The site on this DUF2795 domain-containing protein is mostly polar, with acidic and basic side chains set among exposed loop backbone and only modest nonpolar surface. An antibody Fv must repay the cost of stripping water from these groups by supplying well-placed partners. Nothing here is measured: all structures and effects on binding are model predictions.

Target: MAKANPVEIQKHLKGMDYPASKQELVQHAQKQGADRKVLSLLEQLPDNEEFENPTDVNKAISEIE

Starting Fv: VH: EVQLLESGGGLVQPGGSLRLSCAASGFTISDYSMSWVRQAPGKGLEWVSAILLYRGRTYYADSVKGRFTISRDNSKNTLYLQMNSLRDEDTAVYYCAKTYGVDYDDYSIDWGQGTLVTVSS VL: DIQMTQSPSSLSASVGDRVTITCQASQDILDYLNWYQQRPGKAPKLLIFEADKLKTGVPSRFSGSGSGTDFTFTISSLQPEDIATYYCQQIFSYPWTFGQGTKLEIK

This is the structural model for those sequences.
Amino acid sequence: MAKANPVEIQKHLKGMDYPASKQELVQHAQKQGADRKVLSLLEQLPDNEEFENPTDVNKAISEIE
Amino acid sequence: EVQLLESGGGLVQPGGSLRLSCAASGFTISDYSMSWVRQAPGKGLEWVSAILLYRGRTYYADSVKGRFTISRDNSKNTLYLQMNSLRDEDTAVYYCAKTYGVDYDDYSIDWGQGTLVTVSS
Amino acid sequence: DIQMTQSPSSLSASVGDRVTITCQASQDILDYLNWYQQRPGKAPKLLIFEADKLKTGVPSRFSGSGSGTDFTFTISSLQPEDIATYYCQQIFSYPWTFGQGTKLEIK
């Protein structure tokens, strides 16, 4: 299965305030109607990390195998 | 229709306190992140503080950190800015701003009309 | 903090002219850039969001372009009611920061 790319993920994170936690990203994406693929990728982000900006989220997503 | 109405501005001496209010209508304040932005007379815009949609987290500009407190009362659909230890440089028109929530159709930061705070000795 | 440098600080133009205002971010902010109009004595009004998207109800003579660090705001044909100060703003992360403003006057 092809991975969702950062552009697809960022569509569901528009309106997100940064810095943001993983839990806030997931909650926001759920409310934006993200499908299981997008949510699964966001759930794989580090739990203890605050993401300072959208670029840090994109970097973290790109590191998921 | 989104409307934001600021109040509570006025004249205060340095070291004094004021509480600003922003009454919101046309939306539920707890569904959005909210900000205060100020503008000193004849100057540009300066972001002051935000209370975020998620968990009510708060952020402050360094210039006001420790002196100002943002809060909201969801039952009154009202945002507040408690301003303590006021200084001459805090003189400004204070705007309340709504950012968008999770229902983003276009990005909207809606602004109130502002309330003037004058800090003078 | 992300600094926003706006150019020019003031501008005088005739009705019908094309007006261009630029904004430079001190770091890459993707497309997280807004443009505002503030008429004298009024609150700021959002015109452009996501660098190049026109807010609903804003006249089509207004436009934005750019991404990363360099952004441009354009009025294709200046109208008398466009007398205002214009600001760019980054919303990439808190603290939000604004450009210094461009005061636009009509000759």
């Amino acid at each position: 299965m092809a991975k969702a790319n950062p552009v697809e993920i960022q569509k569901h994170l528009k309106g997100m305030d940064y810095p943001a936690s993983k839990q806030e990203l997931v909650q926001h994406a759920q409310k934006q109607g993200a499908d299981r693929k997008v949510l699964s990728l966001l759930e794989q982000l580090p739990d203890n990390e605050e993401f300072e900006n959208p670029t840090d989220v994109n970097k973290a997503i790109s590191e998921i195998e | 229709e989104v409307q934001l109405l600021e109040s509570g501005g006025g004249l205060v001496q340095p070291g004094g306190s004021l509480r600003l209010s922003c009454a919101a209508s046309g939306f539920t304040i707890s569904d959005y992140s909210m900000s205060w932005v100020r503008q000193a007379p004849g100057k540009g815009l300066e972001w002051v503080s935000a209370i975020l949609l998620y968990r009510g987290r708060t952020y402050y500009a360094d210039s006001v950190k420790g002196r100002f407190t943002i809060s909201r009362d969801n039952s009154k659909n009202t945002l507040y800015l408690q301003m303590n230890s006021l200084r001459d440089e805090d003189t400004a028109v204070y705007y309340c701003a709504k950012t968008y929530g999770v229902d983003y159709d276009d990005y909207s930061i809606d602004w109130g009309q502002g309330t003037l705070v004058t800090v003078s000795s | 903090d992300i600094q926003m440098t706006q150019s020019p600080s003031s501008l005088s133009a005739s009705v019908g002219d094309r007006v261009t205002i630029t904004c430079q971010a001190s770091q890459d902010i993707l497309d997280y850039l807004n443009w505002y109009q503030q008429r004298p004595g009024k609150a700021p009004k959002l015109l452009i969001f996501e660098a190049d998207k026109l807010k609903t109800g804003v006249p089509s003579r207004f436009s934005g372009s750019g991404s990363g660090t360099d952004f441009t705001f354009t009025i294709s044909s200046l109208q008398p009611e466009d007398i205002a100060t214009y600001y760019c703003q980054q919303i990439f992360s808190y603290p939000w920061t604004f450009g210094q403003g461009t005061k636009l006057e009509i000759k």

Numbering is sequential along each chain. H: and L: mark the binder's heavy and light chains, and unprefixed residues belong to the target. Each round is compared with the incumbent, the best design so far.

## Round 1

H:G101->N, in CDR-H3, is predicted to leave stability essentially unchanged. The glycine only grazes H28 and Q32, and the asparagine finds no lasting partner, while H:V102 loses its contact with K31. The starting design remains the incumbent.

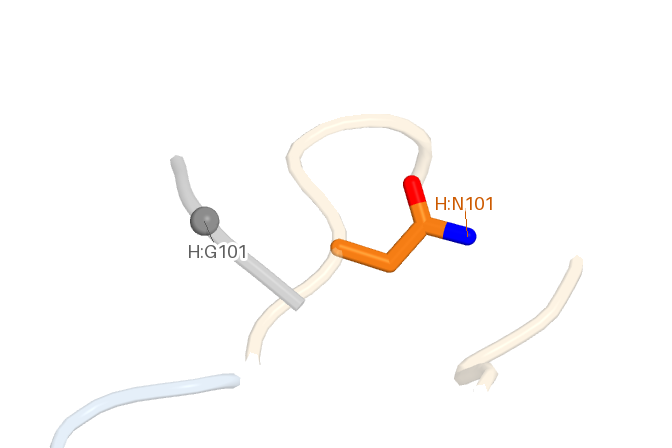
H:G101->N, with the old binder laid onto the new pose and no target residue near enough to draw; close-ups show old side chains gray, new ones orange and target residues blue. Dashes in these pictures mark polar contacts in a single prediction; the text goes by what most predictions agree on, which may be fewer bonds.

## Round 2

Together, H:S33->T, H:L52->K and L:Y32->N are predicted to destabilize the complex severely. In the incumbent, H:S33 hydrogen-bonds to D17, H:L52 rests against it, and L:Y32 bonds to Q10 while covering P54. The variant cannot be placed reliably, so its contacts are unknown, and it is discarded.

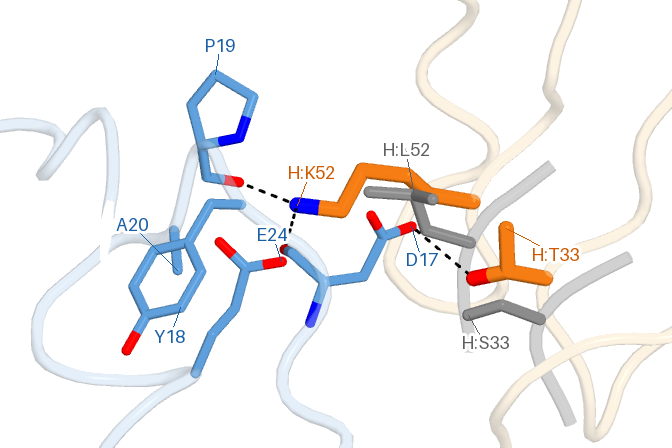
H:L52->K and H:S33->T, with D17, Y18, P19, A20 and E24.

## Round 3

H:Y54->D is expected to reduce affinity and is dropped. This CDR-H2 tyrosine lies against M16, E24, Q27 and H28 and hydrogen-bonds to H28. The variant's pose is uncertain, but aspartate plausibly gives up that coverage while bringing negative charge near E24.

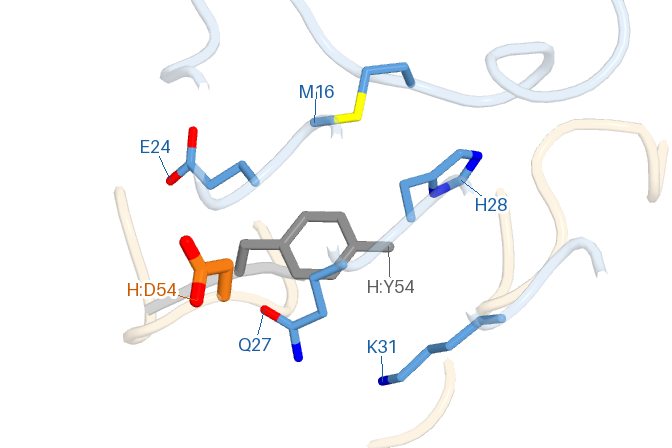
H:Y54->D laid onto the earlier design's pose, with M16, E24, Q27, H28 and K31.

## Round 4

The combination of H:Y100->S, L:F92->G and L:S93->N is predicted to destabilize the complex. The original residues contact G15, N53 with P54, and Y18, respectively. Removing two aromatic rings may cost too much buried surface, although no dependable pose emerges to support this. None is kept.

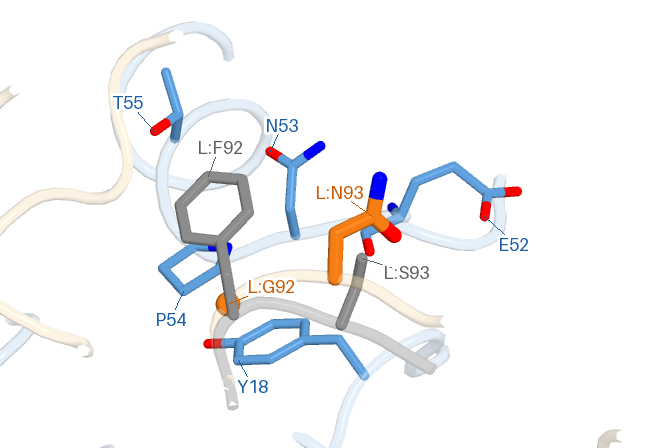
L:F92->G and L:S93->N, with Y18, E52, N53, P54 and T55.

## Round 5

With H:L52->M, H:Y54->S and H:Y100->Q, affinity is expected to fall. Packing against D17, the M16 and H28 region, and G15 is disturbed at once, and the binding geometry becomes uncertain. The loss cannot be assigned to one replacement, and the incumbent stands.

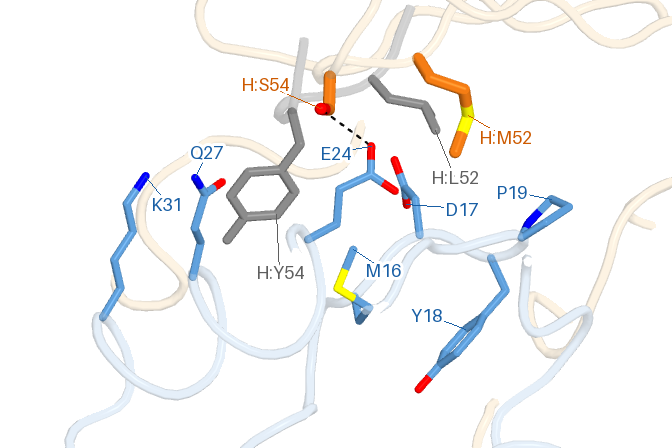
H:Y54->S and H:L52->M, with M16, D17, Y18, P19, E24, Q27 and K31.

## Round 6

L:Y94->K, in CDR-L3, has little predicted effect on affinity. The tyrosine packs against and hydrogen-bonds to D17, and its backbone pairs with that of Y18. Lysine forms a salt bridge to D17 and bonds to the Y18 backbone, while H:S33 settles against D17. The exchange appears roughly even and is not adopted.

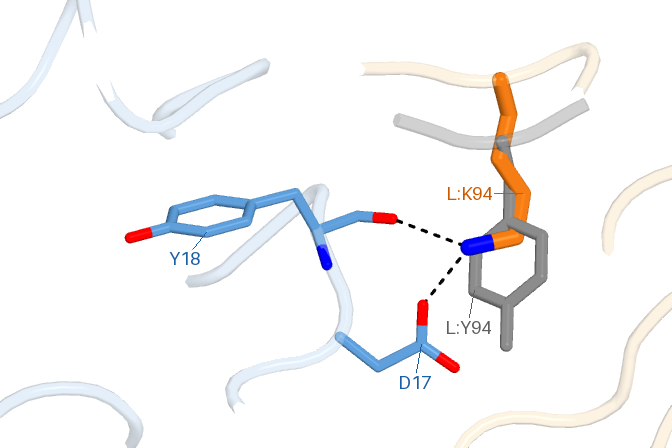
L:Y94->K, with D17 and Y18.

## Round 7

H:Y104->K is predicted to stabilize the complex and enters the incumbent. The CDR-H3 tyrosine lies against K14, whereas the lysine has no persistent target contact and H:Y107 takes over at K14. The benefit may come from loop rearrangement, but the contacts alone do not explain it.

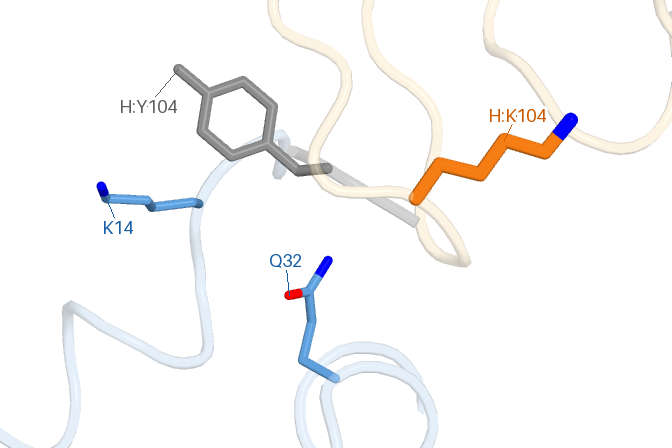
H:Y104->K, with K14 and Q32.

## Round 8

Alone, H:L52->K is expected to reduce affinity sharply. Leucine at this CDR-H2 position contacts D17, so lysine might seem complementary, yet the variant has no trustworthy pose. The present surroundings may not let its charge reach a partner. Leucine stays.

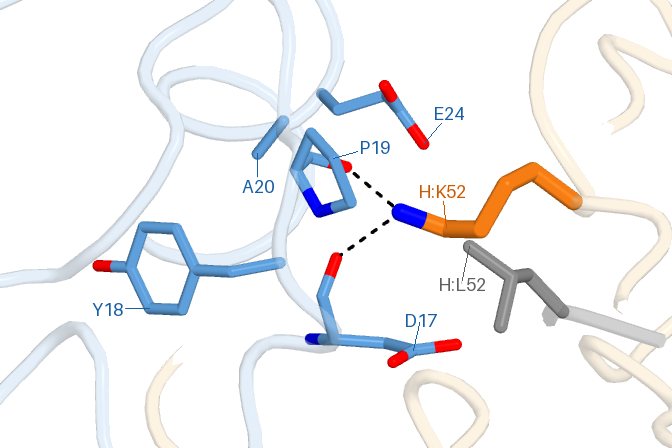
H:L52->K, with D17, Y18, P19, A20 and E24.

## Round 9

Predicted stability hardly moves with H:V102->S. Both residues touch K31 and hydrogen-bond to Q32 through their backbone, which suggests that the valine's branching adds little. The incumbent is unchanged.

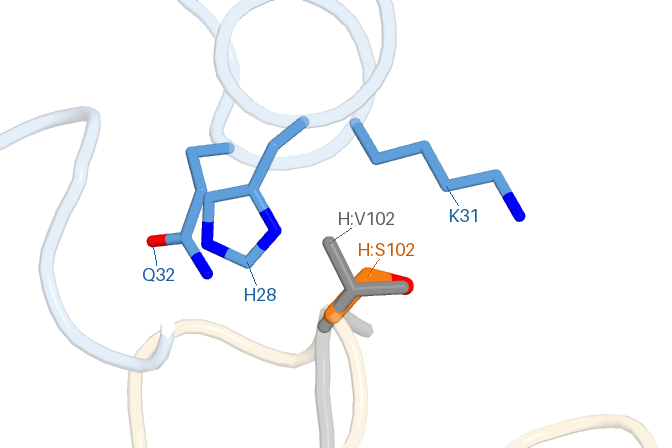
H:V102->S, with H28, K31 and Q32.

## Round 10

H:R57->W, H:Y59->H and L:F92->V are jointly predicted to destabilize the complex. The arginine's salt bridges to E24 and E50 give way to tryptophan packing on P19. Histidine trades P19 for a bond to the Y18 backbone, and valine keeps P54 but loses N53. H:L53 and H:Y54 gain backbone bonds to D17, but H:Y54 leaves E24 and Q27. Lost charge pairing is one plausible cause, and the set is rejected.

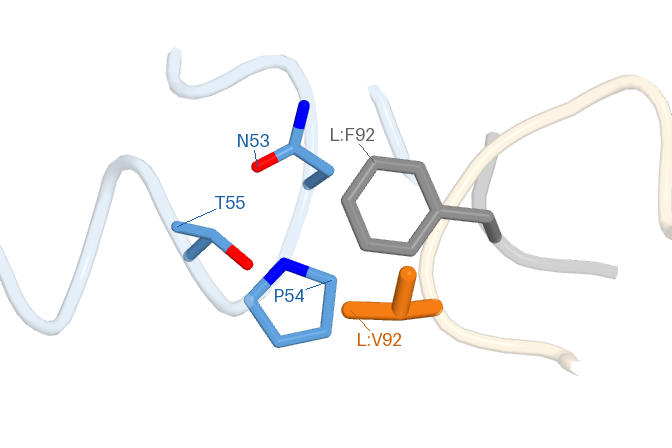
L:F92->V, with N53, P54 and T55.

## Round 11

H:R57->K is expected to be neutral for affinity. Lysine preserves the salt bridges to E24 and E50 and bonds to the P19 backbone. Positive charge seems to matter more here than the shape of the group carrying it. Arginine is retained.

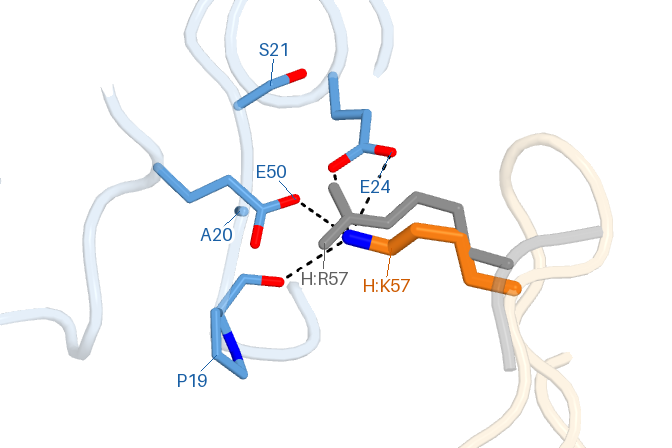
H:R57->K, with P19, A20, S21, E24 and E50.

## Round 12

Combining H:V102->S, H:D103->G and L:Y94->K is expected to enhance affinity, and all three are carried forward. Serine maintains the K31 and Q32 contacts, and lysine again engages D17 and the Y18 backbone. Glycine replaces an unpartnered aspartate and makes a backbone hydrogen bond to Q32. New packing joins L:L30 to P54, L:F92 to T55 and L:W96 to D17. The serine and lysine were each neutral earlier, but the glycine is never tried alone, so the gain belongs to the set.

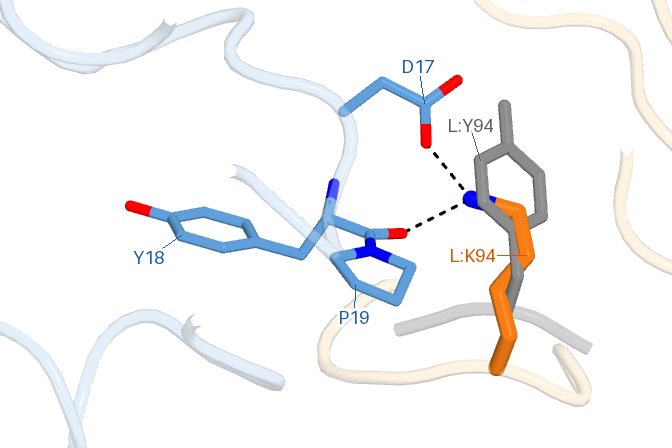
L:Y94->K, with D17, Y18 and P19.

## Round 13

On the new incumbent, H:R57->K again leaves predicted stability about level. Either cation pairs with both E24 and E50, and the replacement is not kept.

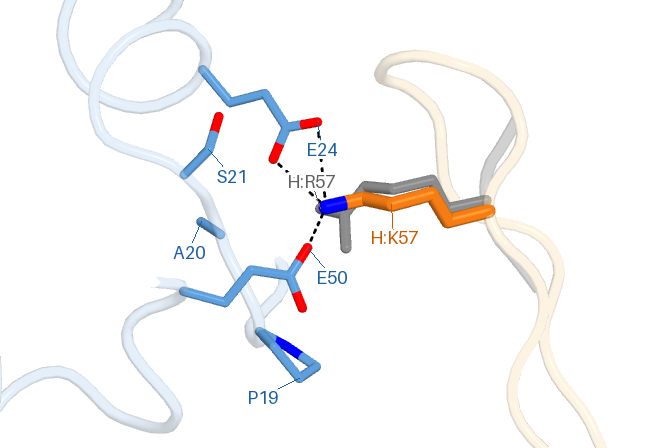
H:R57->K, with P19, A20, S21, E24 and E50.

## Round 14

H:L52->V with L:S93->I is predicted to destabilize the complex greatly. Valine still touches D17, and isoleucine presses on E52 where serine only brushed E52 and N53. H:Y107 gains a bond to Q32, while L:W96 loses D17. Nonpolar bulk beside a carboxylate may be costly, but these modest shifts do not account for so large a loss. Both are discarded.

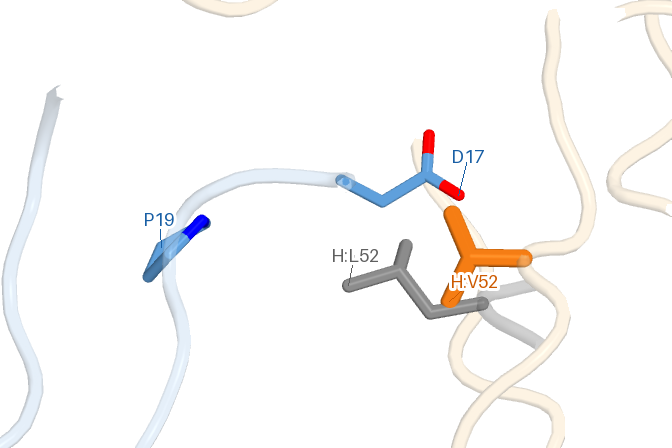
H:L52->V, with D17 and P19.

## Round 15

Affinity is expected to rise with H:Y100->L, which joins the incumbent. Tyrosine contacts only G15, whereas leucine lies against both G15 and D17. A compact, branched hydrophobe probably fits this stretch of target loop more closely than a flat ring.

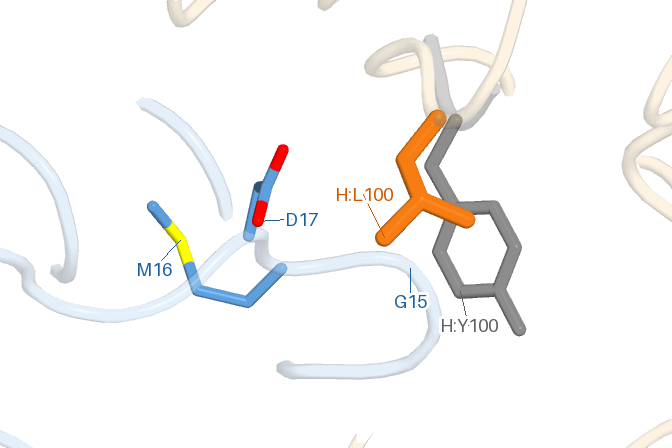
H:Y100->L, with G15, M16 and D17.

## Round 16

H:L52->K paired with H:Y54->N is predicted to stabilize the complex, and both are adopted. Lysine keeps the leucine's packing on D17, bonds to the backbones of D17 and P19, and forms a salt bridge to E24. Asparagine gives up the tyrosine's contacts without forming stable ones. H:R57 releases E24 and the P19 backbone and lies against E50.

The same lysine fared badly in round 8. Removing the neighboring ring may open its path to E24, but the replacements from rounds 12 and 15 are also now present and may contribute.

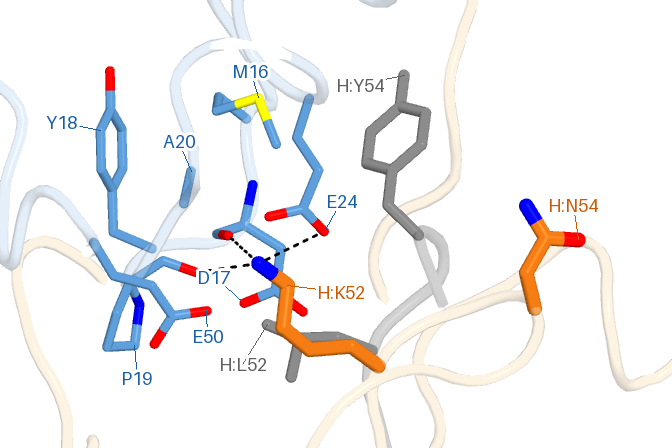
H:L52->K and H:Y54->N, with M16, D17, Y18, P19, A20, E24 and E50.

## Round 17

The set H:R57->Y, H:S102->T and L:W96->F is expected to reduce affinity. Tyrosine cannot sustain the E50 salt bridge, and threonine loses the serine's hydrogen bond to K31. Phenylalanine, like tryptophan, makes only glancing contact. The lost polar interactions are the likely cost, and the incumbent is kept.

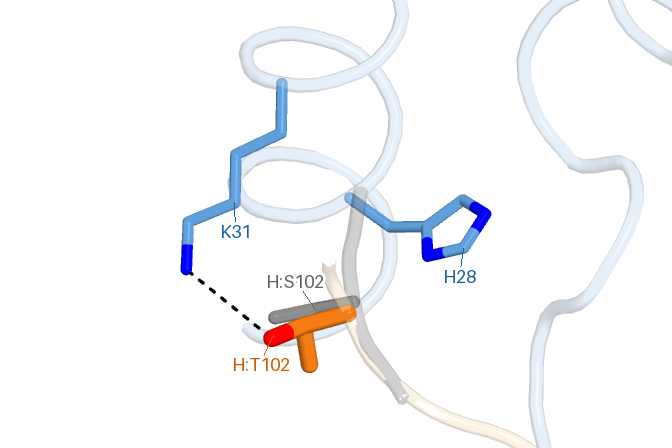
H:S102->T, with H28 and K31.

## What the predictions favor

The best design is that of round 16, carrying H:L52->K, H:Y54->N, H:Y100->L, H:V102->S, H:D103->G, H:Y104->K and L:Y94->K. Its interface is confidently modelled, and it is predicted to be far more stable than the starting complex.

Final Fv: VH: EVQLLESGGGLVQPGGSLRLSCAASGFTISDYSMSWVRQAPGKGLEWVSAIKLNRGRTYYADSVKGRFTISRDNSKNTLYLQMNSLRDEDTAVYYCAKTLGSGKDDYSIDWGQGTLVTVSS VL: DIQMTQSPSSLSASVGDRVTITCQASQDILDYLNWYQQRPGKAPKLLIFEADKLKTGVPSRFSGSGSGTDFTFTISSLQPEDIATYYCQQIFSKPWTFGQGTKLEIK

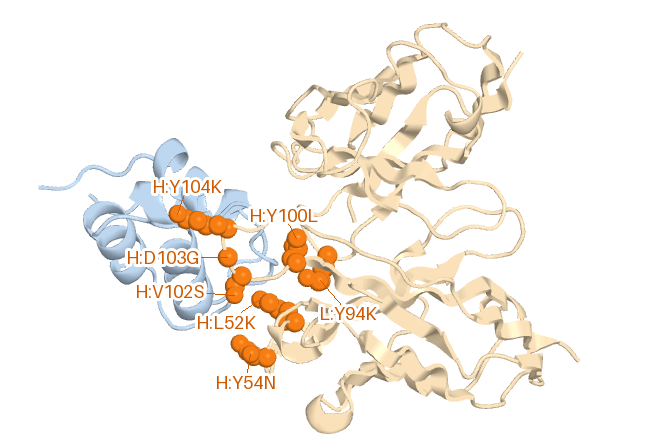
The final complex, with the target pale blue, the binder pale orange and side chains that differ from the start as orange spheres.

The predictions favor a binder that surrounds the target's G15 to P19 loop and pairs the nearby acids. D17 takes a hydrogen bond from H:S33, a salt bridge from L:K94 (where tyrosine serves about equally) and compact hydrophobic packing from H:L100. H:K52 engages the loop backbone and E24, while E50 suits a cation at H:57, where arginine and lysine were interchangeable when compared.

Around this center, the modelled interface uses aromatic side chains at L:Y32 and L:F92 over P54, H:Y59 against P19 and H:Y107 against G15. The acidic L:D31 pairs with K14, and the small, polar H:S102 bonds to K31.

The predictions argue against acid at H:54, and against lysine at H:52 without the accompanying changes. Aromatics at H:57, smaller residues at L:92, polar residues at H:100 and bulkier ones at L:93 also warrant caution, although each appears only within unfavorable combinations.